# Designing an antibody Fv against ARHGAP6

The target was human Rho GTPase-activating protein 6 (ARHGAP6).

Target sequence (residues written without a prefix): LSLNPIYRQVPRLVDSCCQHLEKHGLQTVGIFRVGSSKKRVRQLREEFDRGIDVSLEEEHSVHDVAALLKEFLRDMPDPLLTRELYTAFINTLLLEPEEQLGTLQLLIYLLPPCNCDTLHRLLQFLSIVARHADDNISKDGQEVTGNKMTSLNLATIFGPNLLHKQKSSDKEFSVQSSARAEESTAIIAVVQKMIENYEALF

Starting Fv (heavy chain H: and light chain L:, each numbered sequentially): VH: EVQLVQSGAEVKKPGESLKISCKGSGYSFTNYWIGWVRQMPGKGLEWMGIIYPGDSYTRYSPSFQGQVTISADKSISTAYLQWSSLKASDTAMYYCARTPYDEYSSYAFDIWGQGTLVTVSS VL: QSVLTQPPSVSGAPGQRVTISCTGSSSNIGAGYDVHWYQQLPGTAPKLLIYGNSNRPSGVPDRFSGSKSGTSASLAITGLQSEDEADYYCQSYDSSLSAYVFGGGTKLTVL

All structures and binding effects described here were computed, and none was measured.

## Trial 1

H:Asp102Glu + H:Ala108Trp + H:Ile111Tyr was predicted to be advantageous and became the parent, the design on which further edits were made. Of these CDR-H3 residues, only the lengthened H:Glu102 reached the target, grazing Gln176. Elsewhere, hydrogen bonds appeared from H:Asp55 to Thr156 and from H:Tyr104 to Arg74. The benefit may have been indirect, and no single edit could be credited.

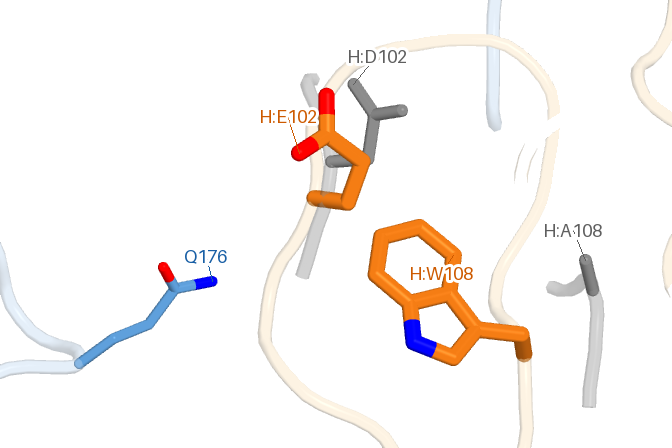
H:Asp102Glu + H:Ala108Trp near Gln176, with old side chains gray, new ones orange and target residues blue. Here and below, any dashes link polar atoms that lie close in one sampled model; the description keeps to bonds found in a majority of the models.

## Trial 2

With H:Glu102Ser + H:Ser105Glu, computed binding went down sharply, and the parent was kept. H:Ser102 lost the faint contact with Gln176, while H:Glu105 brushed Gly35 and Ser36, as the serine had, plus Val34. Such small differences did not explain so large a drop, and neither edit could be blamed alone.

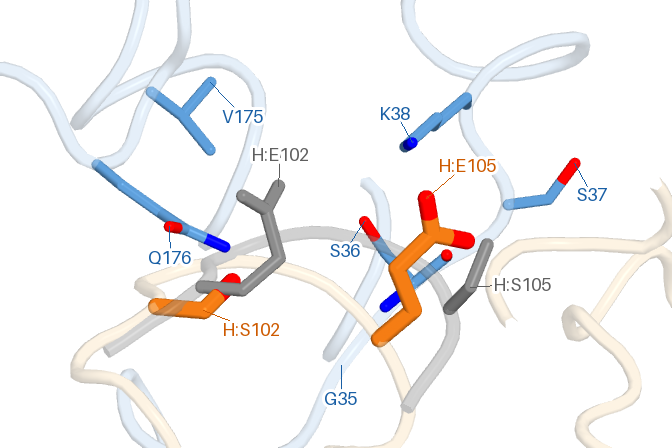
H:Glu102Ser + H:Ser105Glu with target Gly35 through Lys38, Val175 and Gln176.

## Trial 3

H:Thr99His + H:Glu102Asp made the modelled interaction slightly weaker and was set aside. Neither residue at H:99 held a target contact, and the shorter acid at H:102 no longer reached Gln176. H:Tyr107 also lost its hydrogen bond to the Arg33 backbone, perhaps through a small rearrangement of CDR-H3.

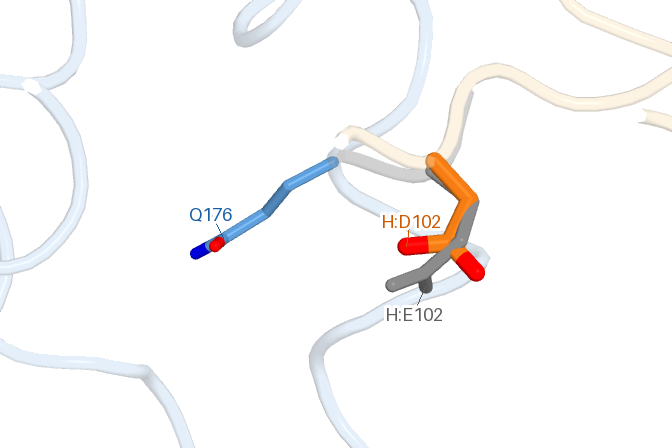
H:Glu102Asp beside target Gln176.

## Trial 4

Predicted affinity increased with H:Glu102Asp + H:Ser106Thr, which became the parent. H:Asp102 gave up Gln176, while H:Thr106 lightly met Ser36, where the serine had made no lasting contact. The Fv shifted on the target: H:Tyr104 gained a backbone hydrogen bond to Ser36, and the hydrogen bonds acquired in trial 1 disappeared. The new seating may have mattered more than either side chain's own contacts.

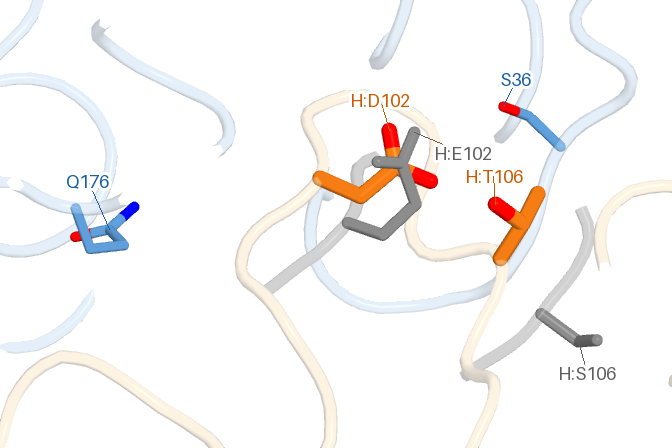
H:Glu102Asp + H:Ser106Thr with target Ser36 and Gln176.

## Trial 5

H:Tyr52Asp + H:Tyr57Ser + H:Arg59Tyr + H:Tyr101His + H:Glu103Ser was predicted to be severely damaging and was discarded. The variant could not be placed reliably, so only the old contacts offered clues.

In CDR-H2, H:Tyr52 had rested on Thr156, and H:Tyr57 on Arg33, Lys148, Met149 and Asn153. In CDR-H3, H:Glu103 had lain against Lys70 and formed a salt bridge with Arg74. H:Arg59 and H:Tyr101 had made only glancing contacts. Removing the aromatic packing together with the charge pair plausibly caused the loss.

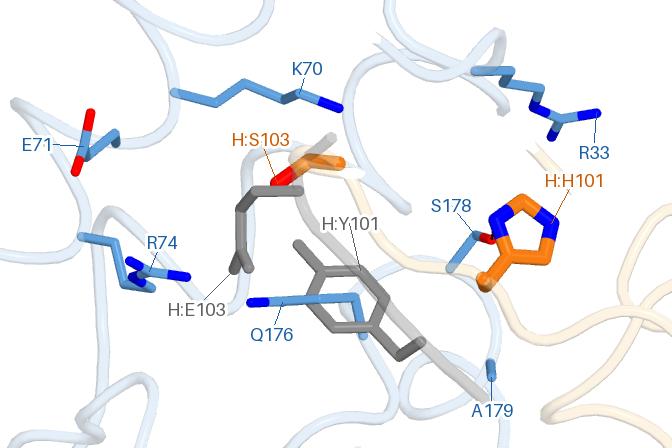
H:Tyr101His + H:Glu103Ser with target residues including Arg33, Lys70, Arg74 and Gln176.

## Trial 6

The single edit H:Thr106Asp was predicted to destabilize the complex slightly, so the threonine stayed. In place of a light touch on Ser36, the aspartate packed against Lys38 and formed a salt bridge with it. These contacts did not explain the decline, although a charge pair may fail to repay the cost of stripping water from its partners.

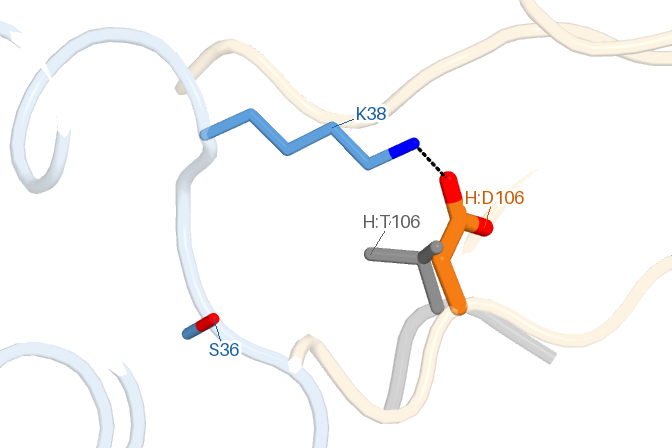
H:Thr106Asp beside target Ser36 and Lys38.

## Trial 7

After H:Tyr104Trp + H:Thr106Ser, predicted affinity decreased, and the parent stood. Tryptophan preserved the packing against Lys38, Val41 and Glu71 and the backbone-to-backbone bond with Ser36. It lost the tyrosine's hydrogen bond to Glu71 and its other bond to Ser36. H:Ser106 let go of Ser36, and H:Glu103 lost its backbone bond to Lys70, although H:Asp55 regained its bond to Thr156. The tyrosine hydroxyl probably suited this polar site, but the paired edit left that unproven.

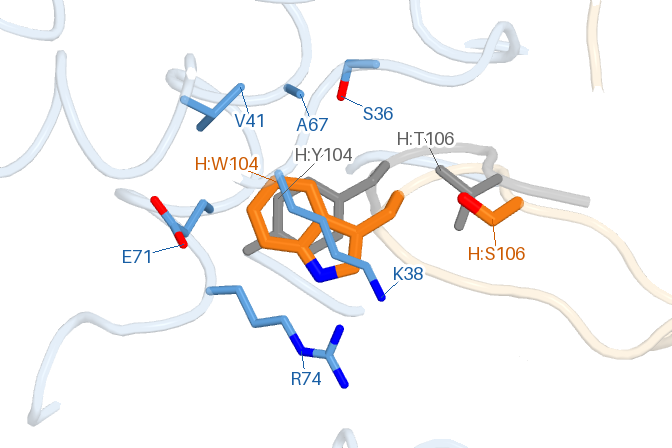
H:Tyr104Trp + H:Thr106Ser with target residues including Ser36, Lys38, Val41 and Glu71.

## Trial 8

H:Trp33Gln + H:Ser105Asp + H:Thr106Ser + H:Tyr107Val was predicted to be tolerated, with little net change, and was not carried forward. Replacing the aromatics removed the packing of H:Trp33 on Arg33 and the hydrogen bond from H:Tyr107 to that residue's backbone. H:Ser106 lost touch with Ser36, and H:Tyr52 with Thr156.

In return, H:Asp105 kept the serine's packing on Arg33 and Val34 and added a salt bridge with Lys70. H:Arg59 bonded to the Arg33 backbone, and H:Asp55 to Thr156. Gains and losses apparently cancelled.

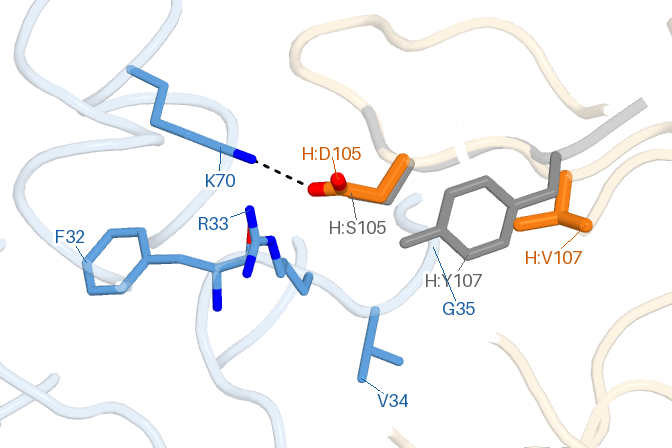
H:Ser105Asp + H:Tyr107Val with target Phe32 through Gly35 and Lys70.

## Trial 9

The modelled interaction got stronger with H:Asn31Asp + H:Pro100Ser + H:Ser105Glu + H:Thr106Ser + L:Ser95Asp, and this design became the parent. H:Glu105 extended the serine's packing to Phe32 and paired with Lys70. In CDR-L3, L:Asp95 formed a salt bridge with Arg40 from a previously unengaged position, and the unedited H:Asp102 formed another with Lys38.

H:Asp31 traded packing on Gln176 for faint contacts with Ser177 and Ala181, while H:Ser100 and H:Ser106 held none. Matching acids to basic target residues was a likely source of the gain, though no edit was isolated. Glutamate at H:105 had also featured in trial 2, so that loss probably involved H:Ser102 or the different parent.

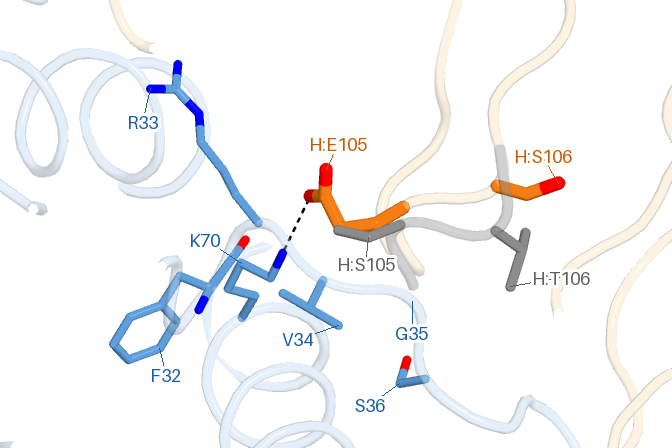
H:Ser105Glu + H:Thr106Ser with target Phe32 through Ser36 and Lys70.

## Trial 10

H:Tyr52Gln + H:Asp55Glu + H:Tyr57Asn was predicted to destabilize the complex greatly and was dropped. No trustworthy binding arrangement emerged. In the parent, H:Asp55 had formed a salt bridge with Arg33 and a hydrogen bond to Asn153, while the flanking tyrosines covered Gly30, Arg33, Met149, Asn153 and Thr156. As in trial 5, both rings were removed, suggesting that smaller polar groups could not replace their broad surfaces. The longer acid may also have fitted poorly.

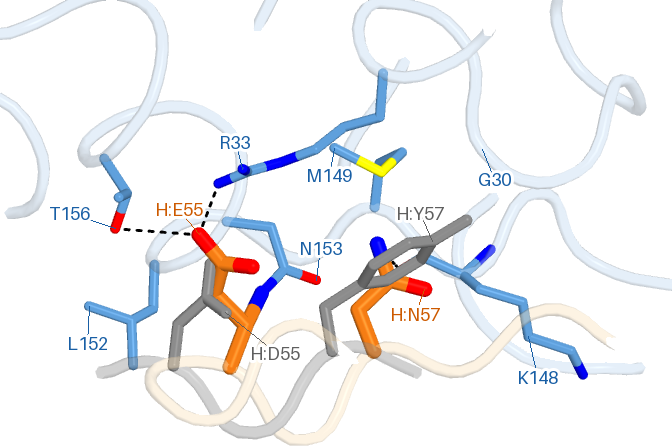
H:Asp55Glu + H:Tyr57Asn with target residues including Arg33, Met149, Asn153 and Thr156.

## Trial 11

Computed binding stayed about level with H:Asp31Thr + H:Ser56Asp + L:Ser98Tyr, and the parent was retained. H:Thr31 settled against Ala181 and Glu182, where the aspartate had only skimmed the surface, and neighbouring H:Tyr32 engaged Ser178 and Glu182. Unlike the serine, L:Tyr98 reached Val34 and hydrogen-bonded to the Val29 backbone. H:56 remained out of contact. The contacts did not reveal why these additions brought no benefit.

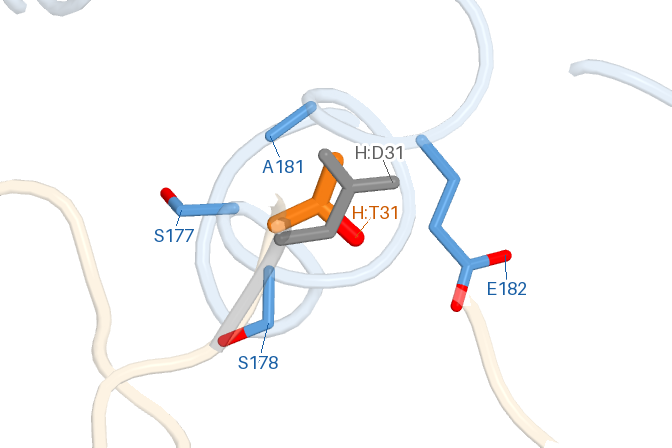
H:Asp31Thr with target Ser177, Ser178, Ala181 and Glu182.

## Trial 12

H:Glu105Tyr was predicted to be damaging, so the glutamate stayed. The ring lay against Phe32, Arg33 and Lys70 but could not form the salt bridge with Lys70. H:Glu103 also lost its Arg74 salt bridge and its backbone bond to Lys70, and new CDR-H1 contacts with Gln176 and Arg180 did not compensate. This isolated edit suggested that the basic patch favored negative charge over aromatic bulk.

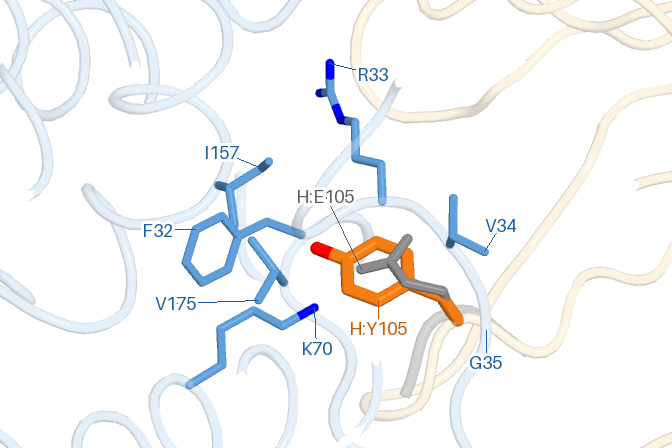
H:Glu105Tyr with target residues including Phe32, Arg33, Val34 and Lys70.

## Trial 13

With H:Asp31Asn + H:Ser106His + L:Ser98Tyr, computed binding went up, giving a new parent. Where the aspartate had made only faint contacts, H:Asn31 packed against Ala181 and Glu182 and hydrogen-bonded to the Ala181 backbone. H:His106 replaced an unengaged serine, bonding to the Ser36 backbone and leaning on Lys38.

L:Tyr98 only grazed Val34 and His63, while L:Gly32 gained a backbone-to-backbone bond with Lys38. The added bonds to the target's main chain plausibly helped, but the edits' shares could not be separated.

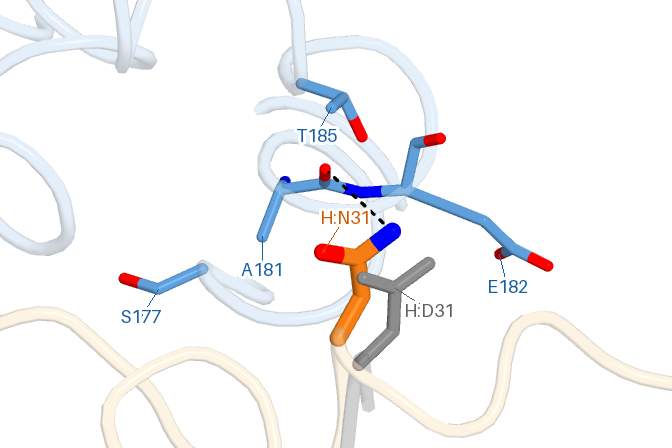
H:Asp31Asn with target Ser177, Ala181, Glu182 and Thr185.

## Trial 14

H:His106Leu slightly decreased predicted affinity and was not kept. Leucine packed against Gly35 and Lys38, but its nonpolar side chain could not hydrogen-bond to Ser36. H:Glu103 again lost its bonds to Lys70 and Arg74, while CDR-H1 gained backbone bonds to Gln176. Histidine's small edge may have come from combining packing with a hydrogen bond.

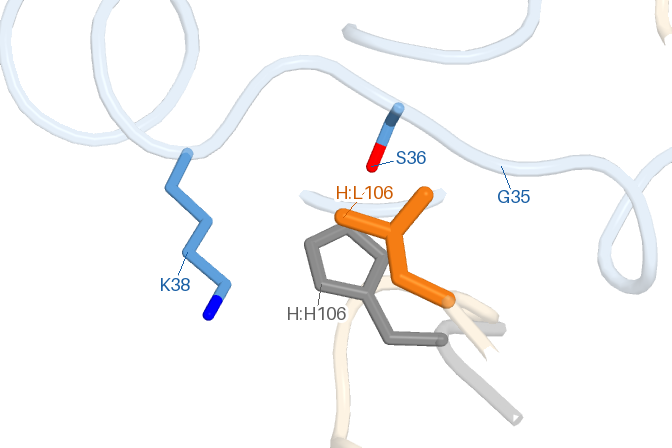
H:His106Leu beside target Gly35, Ser36 and Lys38.

## The final design

The best design came from trial 13, and its predicted binding was far stronger than that of the start. Its net edits were H:Pro100Ser + H:Ser105Glu + H:Ser106His + H:Ala108Trp + H:Ile111Tyr + L:Ser95Asp + L:Ser98Tyr.

Final sequence: VH: EVQLVQSGAEVKKPGESLKISCKGSGYSFTNYWIGWVRQMPGKGLEWMGIIYPGDSYTRYSPSFQGQVTISADKSISTAYLQWSSLKASDTAMYYCARTSYDEYEHYWFDYWGQGTLVTVSS VL: QSVLTQPPSVSGAPGQRVTISCTGSSSNIGAGYDVHWYQQLPGTAPKLLIYGNSNRPSGVPDRFSGSKSGTSASLAITGLQSEDEADYYCQSYDDSLYAYVFGGGTKLTVL

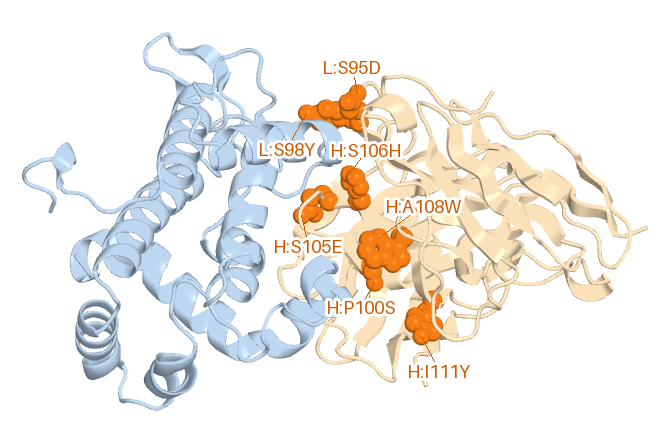
The final complex, with the target pale blue, the binder pale orange and side chains that differ from the start as orange spheres.

## What this target wants from a binder

The predictions favored an acidic CDR-H3 facing basic target residues: H:Asp102 with Lys38, H:Glu103 with Arg74 and H:Glu105 with Lys70. Of these, only H:Glu105 was tested alone. They also favored side chains that both packed and hydrogen-bonded, namely tyrosine at H:104 near Val41 and Glu71 and, more narrowly, histidine at H:106 near Ser36 and Lys38.

In CDR-H2, the favored arrangement kept H:Asp55 paired with Arg33 between the rings of H:Tyr52 and H:Tyr57. H:Asn31, H:Tyr32, H:Ser100 and H:Tyr101 added hydrogen bonds along Ser177 to Glu182, and CDR-L1 supported Gly35 to Lys38.

The predictions argued most strongly against edit sets that replaced both CDR-H2 tyrosines, and against H:Glu102Ser + H:Ser105Glu as a pair. They also disfavored tyrosine at H:105, probably tryptophan at H:104 and, mildly, aspartate or leucine at H:106. An extra contact, even a salt bridge, did not reliably raise predicted affinity.